The target was an RxLR effector protein from Phytophthora.

Target sequence: MWAKNTHVVKSLVDTRKVAKAKKLYTQGASYHAFLKANISPEQLYRALDLERDMRNAMKFDGNWASLHNNPRFMIWRKYDTIWTGVQNKKMGVV

Starting nanobody (VHH) sequence: QVQLVESGGGLVQPGRSLRLSCAASGYTFSFSFAAWYRQAPGKQRELVASIDSDGSPYYADSVKGRFTISRDNGKNTVYLQMNSLKPEDTAVYYCNVRPRDYWGQGTQVTVSS

A model of the two together, with the target as the first chain:
């Protein structure tokens, strides 16, 4: 029952944080602002509606690499790298 | 750290079935796409099947009707049920999850009499 897991996934996402991420994005905020607001990569991914872009990329060319031409995806990818690095330092995980 | 481990490969006769598993350990996005790719010797890696966060599957034409992709988010596992196997299905099969683009090490599937 795959659909039930989708419901659980959505309930774990903080909708206030998703709304904040969208606002910061439309304001042209720096990556530092996203970090300071404690926005997760998942929240930003949802705020930028990237699941739809990923689904379309897989449907039409079977290869998600076309997302590298999508500015919203590239912003997300850079943020994910930055965020992961910050989290690793905080937890002491190598 | 995230690791993907494929299992379930092997040597089977044409017409038989195999079920591949891809188990993720560590953190993964709860709404990521998962996919199976395969690579035969001397060929480019190709998409076999994918499944989105809602459970909607996609299949390459060469495997439609024979292969079924599924996922169990509770176990962080993606499956590929491969029925009616043909010699042309012989390849190393890799799982992939997105958007972070993690790859497993692969599991060999050999279909030969």
């Amino acid at each position: 029952m795959w659909a039930k897991n989708t419901h659980v996934v959505k309930s774990l996402v903080d909708t206030r944080k998703v709304a904040k991420a969208k606002k910061l994005y439309t304001q042209g905020a720096s990556y530092h602002a996203f970090l300071k607001a404690n926005i997760s990569p998942e929240q930003l991914y949802r705020a930028l509606d990237l699941e739809r872009d990923m689904r379309n990329a897989m449907k039409f060319d079977g290869n998600w690499a076309s997302l590298h031409n999508n500015p919203r995806f590239m912003i997300w990818r850079k943020y994910d790298t930055i965020w992961t690095g910050v989290q690793n330092k905080k937890m002491g995980v190598v | 750290q995230v690791q993907l481990v494929e299992s379930g490969g092997g040597l089977v006769q044409p017409g038989r079935s195999l079920r591949l598993s891809c188990a993720a350990s560590g953190y993964t996005f709860s709404f990521s796409f998962a996919a199976w790719y395969r690579q035969a010797p001397g060929k480019q890696r190709e998409l076999v099947a994918s499944i989105d966060s809602d459970g909607s599957p996609y299949y390459a034409d060469s495997v439609k009707g024979r292969f079924t992709i599924s996922r169990d988010n509770g176990k962080n596992t993606v499956y590929l049920q491969m029925n009616s196997l043909k010699p042309e299905d012989t390849a190393v099969y890799y799982c992939n999850v997105r958007p972070r683009d993690y790859w497993g090490q692969g599991t060999q599937v050999t279909v030969s009499s």

All structures and outcomes described here were computed predictions, and none was verified by measurement.

## Step 1: D54->L

D54->L in the binder's CDR2 produced tighter predicted binding than the starting sequence. The aspartate had formed a salt bridge with target R55, whereas leucine only grazed target E51 and R55. The binder shifted, its Y37 gaining a hydrogen bond to target W64 and its S50 and P99 reaching target M58 and M54, respectively, while some other packing was lost. Removing a negative charge near target E51 may have outweighed the lost bridge. This variant became the parent sequence.

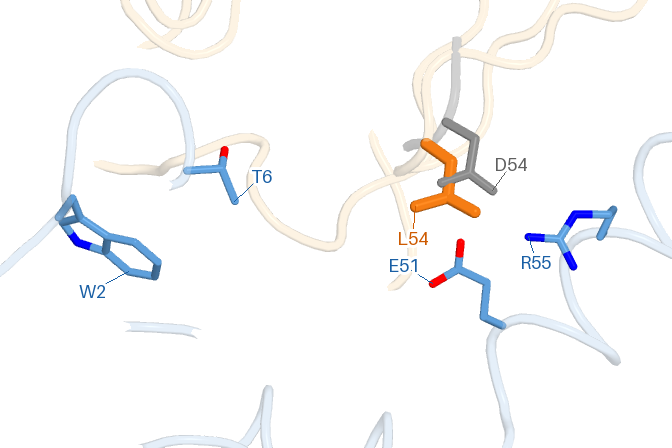
D54->L is shown with target W2, T6, E51 and R55, the old side chain in gray, the new in orange and target residues in blue. Each close-up shows one of several predicted models, with close polar atoms joined by dashes; the discussion ignores those that don't recur across predictions.

## Step 2: S50->N and R98->K

S50->N in CDR2 with R98->K in CDR3 was likely neutral for binding, relative to the parent sequence. Asparagine lay against target M58 as serine had. Lysine preserved the positive charge and the contact with target W64, and also reached target M54. Similar chemistry apparently did a similar job, and neither substitution was kept.

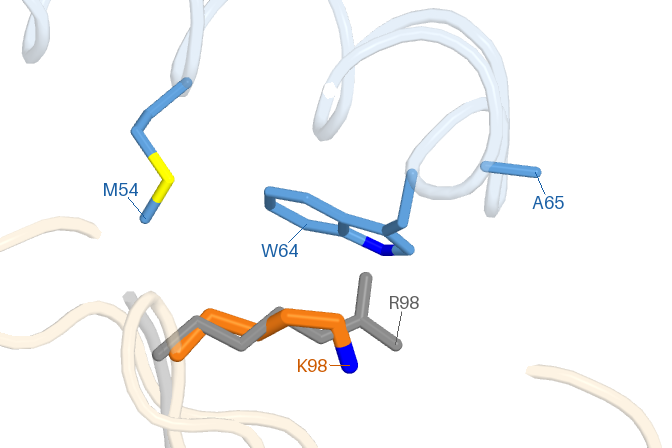
R98->K is shown with target M54, W64 and A65.

## Step 3: D52->Y

As a result of D52->Y in CDR2, predicted affinity fell sharply. The aspartate had formed a salt bridge with target R55, despite lying near the like charge of target E51. With tyrosine, the binder could not be placed reliably. The lost charge pair or the added bulk may have been responsible, and D52 was retained.

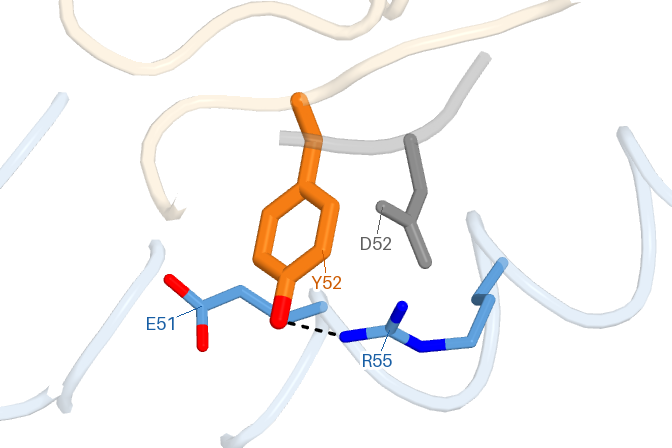
D52->Y is shown with target E51 and R55.

## Step 4: F33->M and Y58->L

Carrying F33->M in CDR1 and Y58->L in CDR2, the binder formed a much weaker modelled interaction than the parent sequence. Its F33 had rested against target E51, M54, R55, M58 and W64, and its Y58 against target M58 and K59. No dependable arrangement emerged to show which ring was missed more, and the pair was discarded.

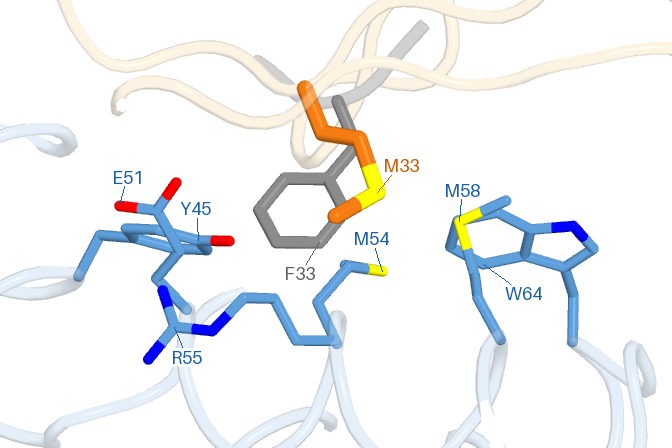
F33->M is shown among target E51, M54, R55, M58 and W64.

## Step 5: F33->W and R100->Y

F33->W in CDR1 with R100->Y in CDR3 was likely a major setback. The binding geometry became uncertain. Tryptophan may have crowded the site around target M54, and tyrosine lacked the charge with which binder R100 had paired with target D80. Either could have explained the result, and the parent sequence stood.

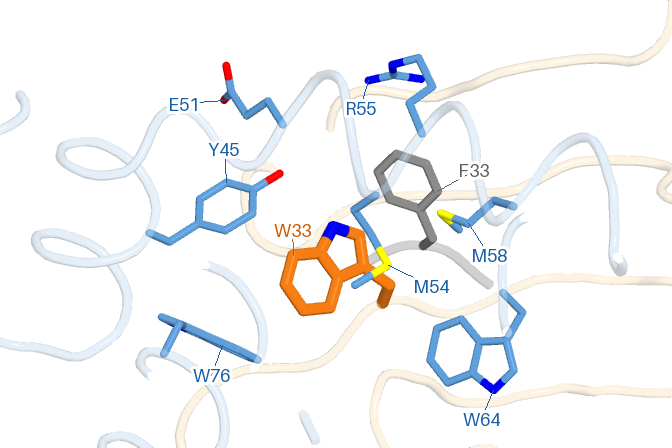
F33->W is shown among target Y45, E51, M54, M58 and W64.

## Step 6: S53->P

S53->P in CDR2 produced far looser predicted binding than the parent sequence. Serine had formed a hydrogen bond to target E51; proline, with neither a hydroxyl nor a backbone NH, merely pressed against it. The binder moved, losing the hydrogen bond from its S30 to target E42 and the contact of its F31 with target Y45. Both the missing donor and proline's rigidity may have mattered, and serine stayed.

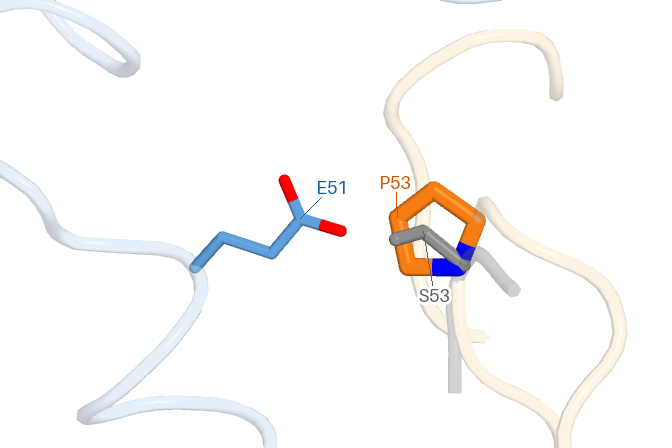
S53->P is shown beside target E51.

## Step 7: R98->H and P99->G

R98->H with P99->G, both in CDR3, was likely very detrimental to binding. Binder R98 had touched target W64, while P99 had nestled among target Y45, M54, F73 and W76. The variant had no trustworthy placement. Glycine plausibly left that hydrophobic patch unfilled and loosened the loop, although histidine's effect could not be separated. Neither was kept.

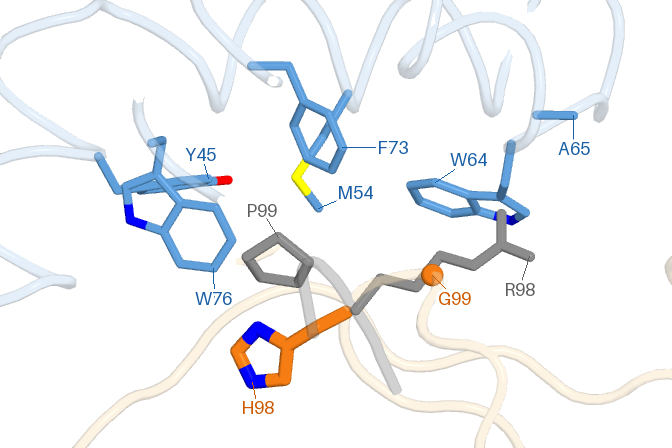
P99->G and R98->H, overlaid on the parent sequence's pose, are shown with target Y45, M54, W64, F73 and W76.

## Step 8: F33->H and R98->M

As a result of F33->H in CDR1 and R98->M in CDR3, predicted affinity increased. Histidine kept phenylalanine's packing against target E51, M54 and W64, gave up target R55 and M58, and added a hydrogen bond to E51. Methionine touched target M54 as well as W64. As the binder resettled, its A35 met target W64 and its L47 met target G62, while its Y37 lost the hydrogen bond to W64.

A polar ring beside a carboxylate and an uncharged chain beside hydrophobic residues both made chemical sense, but neither could be credited alone. Both entered the parent sequence.

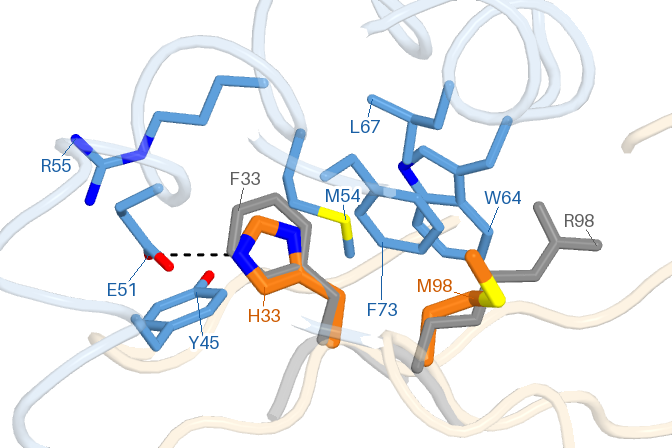
F33->H and R98->M are shown with target E51, M54, W64 and F73.

## Step 9: S50->I and S53->K

Carrying S50->I and S53->K in CDR2, the binder was predicted to hold the target far more weakly than the parent sequence did. Its S50 had touched target M58, and its S53 had hydrogen-bonded to target E51. No reliable complex was obtained. Although isoleucine and lysine seemed chemically suited to those partners, either may have been too large. Both serines remained.

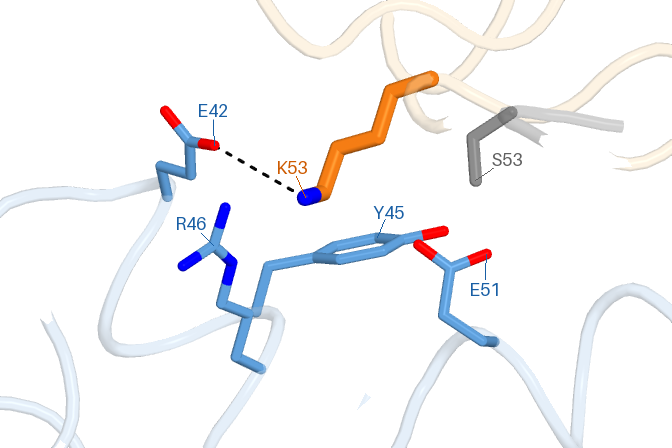
S53->K is shown with target E42, Y45, R46 and E51.

## Step 10: H33->Y and L54->D

H33->Y in CDR1 with L54->D in CDR2 was likely a large setback. Tyrosine hydrogen-bonded to the backbone of target E51 and exchanged target W64 for R55 and M58. Leucine had brushed target R55, but the restored aspartate found no lasting partner, so its original salt bridge did not return. Binder S30, A35 and L47 also lost contacts. A bulkier ring and an unpaired charge may both have contributed, and the pair was dropped.

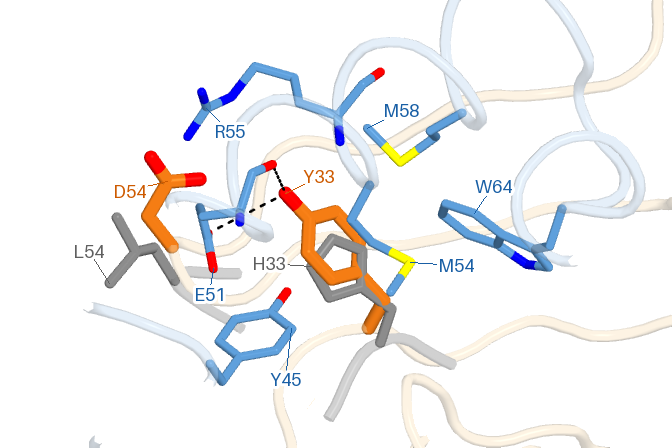
H33->Y and L54->D are shown with target E51, M54, R55, M58 and W64.

## Step 11: Y58->P and R100->K

Y58->P in CDR2 with R100->K in CDR3 produced much looser computed binding than the parent sequence. Proline scarcely reached target M58, on which tyrosine had rested. Lysine kept the salt bridge to target D80 but lost arginine's packing there. Thinner contacts, or backbone strain from proline, may have explained the decline. Neither substitution was adopted.

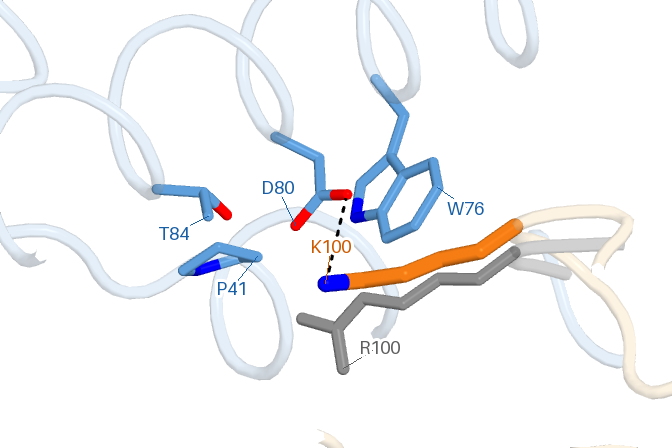
R100->K is shown with target P41, W76, D80 and T84.

## Step 12: Y58->Q and P99->I

Y58->Q in CDR2 with P99->I in CDR3 was likely strongly detrimental to binding, and the variant's position on the target was unresolved. Glutamine replaced the ring that had touched target M58. Branched isoleucine may have fitted poorly where compact proline had met target Y45, M54, F73 and W76. The parent sequence was unchanged.

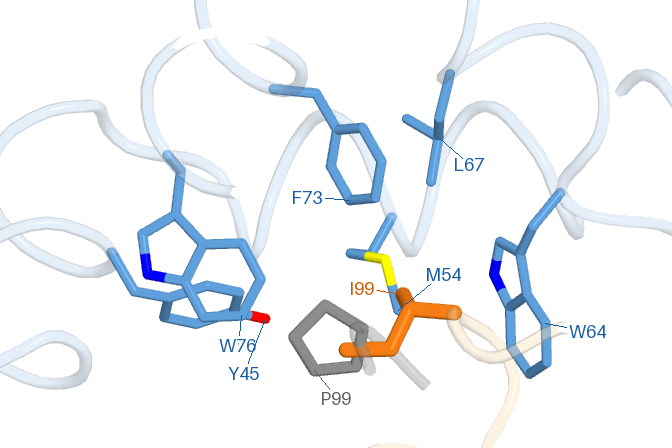
P99->I, overlaid on the parent sequence's pose, is shown with target Y45, M54, F73 and W76.

## Step 13: H33->Y

As a result of H33->Y alone, predicted affinity decreased. Tyrosine kept histidine's contacts, including the hydrogen bond to target E51, and added target R55, while binder S50 lost touch with target M58. These contacts did not fully explain the decline, though the larger ring may have fitted less comfortably. Histidine stayed. The steeper fall in step 10 suggested that L54->D had carried a cost of its own.

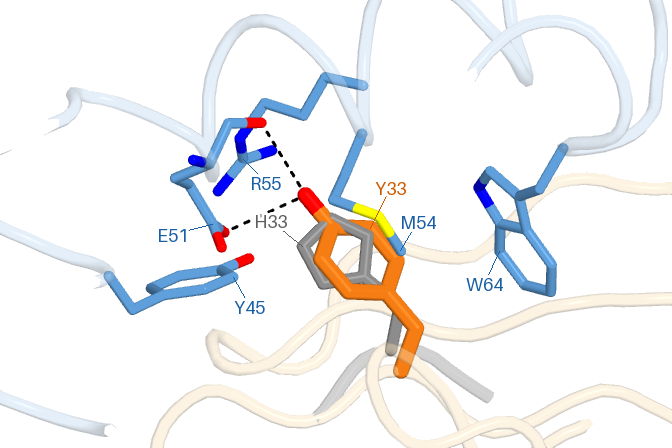
H33->Y is shown with target Y45, E51, M54, R55 and W64.

## Step 14: T28->I and Y58->N

Carrying T28->I in CDR1 and Y58->N in CDR2, the binder formed a stronger modelled interaction than the parent sequence. Direct contacts did not account for this: neither residue at position 28 steadily touched the target, and asparagine only skimmed target M58, where tyrosine had packed.

Elsewhere, binder F29 gained target P41 and W76, and binder M98 reached target F73. Binder D52 no longer lay close to the like charge of target E51, although binder S30 lost its hydrogen bond to target E42. The benefit was probably indirect, and both substitutions joined the parent sequence.

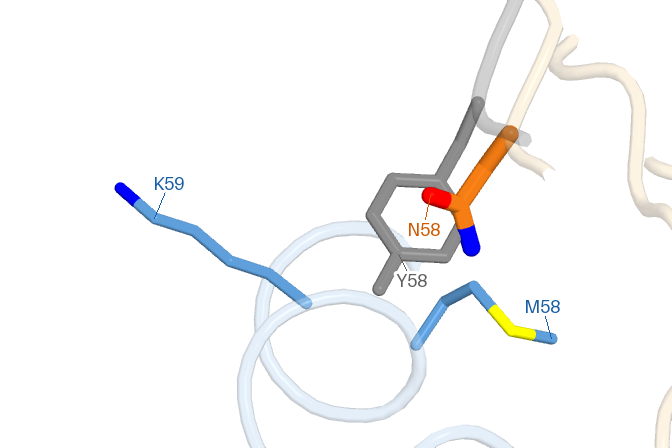
Y58->N is shown with target M58 and K59.

## Step 15: A35->W and S50->V

A35->W in CDR1 with S50->V in CDR2 was likely a severe setback. Tryptophan touched target M58 in addition to W64, and valine kept serine's contact with target M58. Despite some gains nearby, binder H33 lost its packing against target E51 and W64, and binder F29 lost target P41. The added bulk apparently displaced useful neighbours, and the pair was rejected.

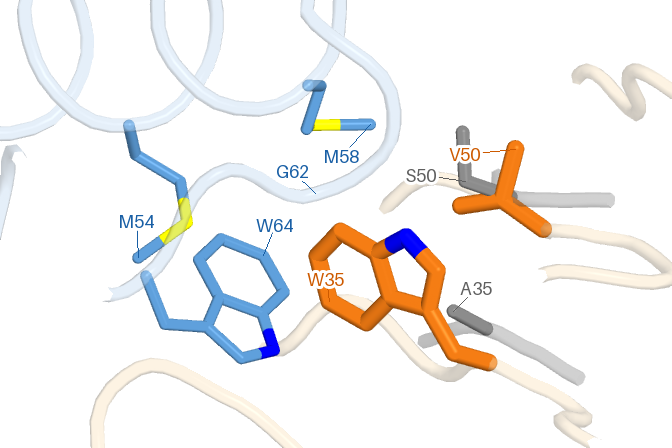
A35->W and S50->V are shown with target M54, M58, G62 and W64.

## Step 16: M98->G

M98->G in CDR3 produced far looser predicted binding than the parent sequence. Methionine had lain against target M54, W64 and F73, whereas glycine hardly reached W64. The binder shifted, its H33 losing the hydrogen bond to target E51 and its D52 again approaching that negative charge. Methionine thus seemed both to cover hydrophobic surface and to hold the binder in register, and it was retained.

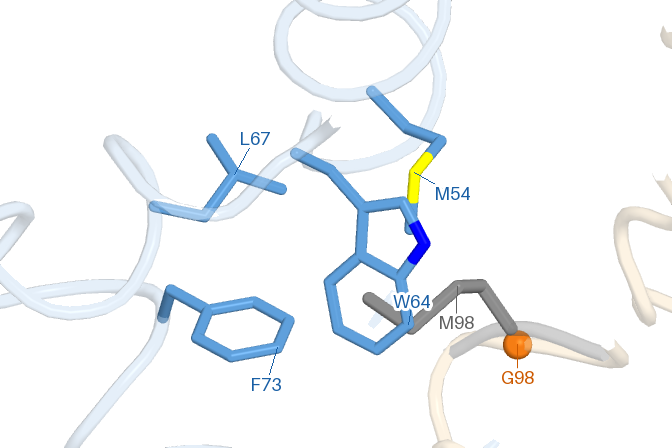
M98->G is shown with target M54, W64, L67 and F73.

## Step 17: F29->R and R100->W

F29->R in CDR1 with R100->W in CDR3 was likely highly detrimental to binding. Arginine at 29 gave up target P41 and W76 for a glancing contact with target W83. Tryptophan at 100 met target W76 and hydrogen-bonded to target D80, but lost the salt bridge there and the hydrogen bond to target T84. Ring and charge seemed better matched in their original places, where they remained.

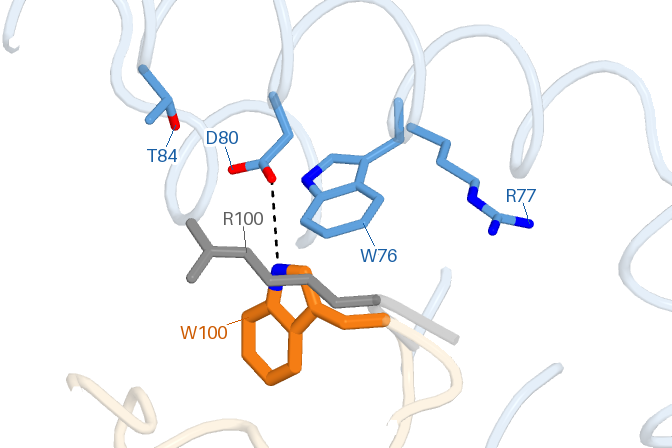
R100->W is shown with target W76, R77, D80 and T84.

## Step 18: F29->Y and F31->L

As a result of F29->Y and F31->L in CDR1, predicted affinity dropped steeply. Tyrosine left target P41, hydrogen-bonded to the backbone of target E42, and lay against target E42, Y45 and W76, the former partners of binder F31. Leucine touched target R46 instead. Binder D52 lost its salt bridge, and binder M98 and P99 lost some packing, suggesting that the disturbance spread across the interface. Neither substitution was kept.

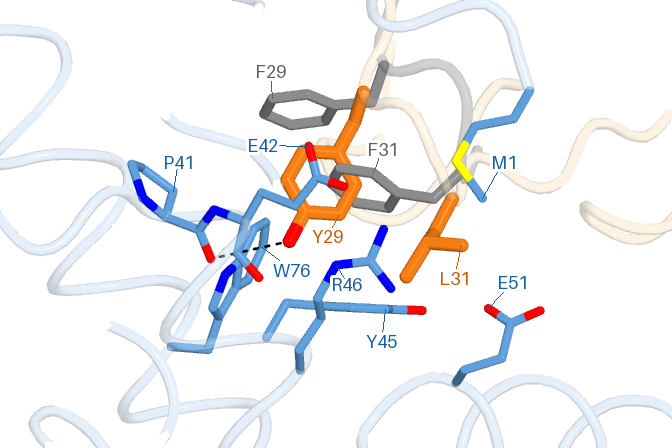
F29->Y and F31->L are shown with target P41, E42, Y45, R46 and W76.

## The resulting design

The best design was that of step 14, which carried T28->I, F33->H, D54->L, Y58->N and R98->M and was predicted to bind far better than the starting nanobody.

Final sequence: QVQLVESGGGLVQPGRSLRLSCAASGYIFSFSHAAWYRQAPGKQRELVASIDSLGSPNYADSVKGRFTISRDNGKNTVYLQMNSLKPEDTAVYYCNVMPRDYWGQGTQVTVSS

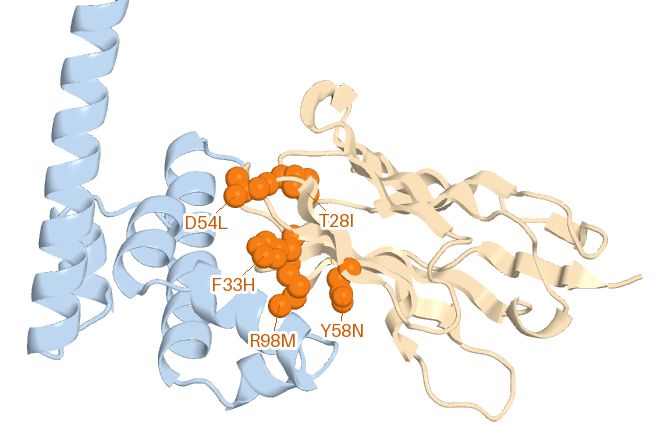
The final complex is shown with the target in pale blue, the binder in pale orange and the side chains that differ from the start as orange spheres.

The predictions favored a binder that covered the target's hydrophobic helical surface, with methionine at 98 against target M54, W64 and F73, proline at 99 against target Y45, M54, F73 and W76, and phenylalanines at 29 and 31 around target W76. Beside this core they favored matched polar groups: histidine at 33 and serine at 53 for target E51, aspartate at 52 for target R55, and arginine at 100 for target D80 and T84. Leucine was preferred to aspartate at binder position 54, and position 58 did not need a ring.

Single substitutions argued against tyrosine at binder positions 33 and 52, proline at 53 and glycine at 98. Paired substitutions suggested, less certainly, avoiding bulk at 35, beta-branched residues at 50, and replacement of the binder's F29, F31, P99 or R100.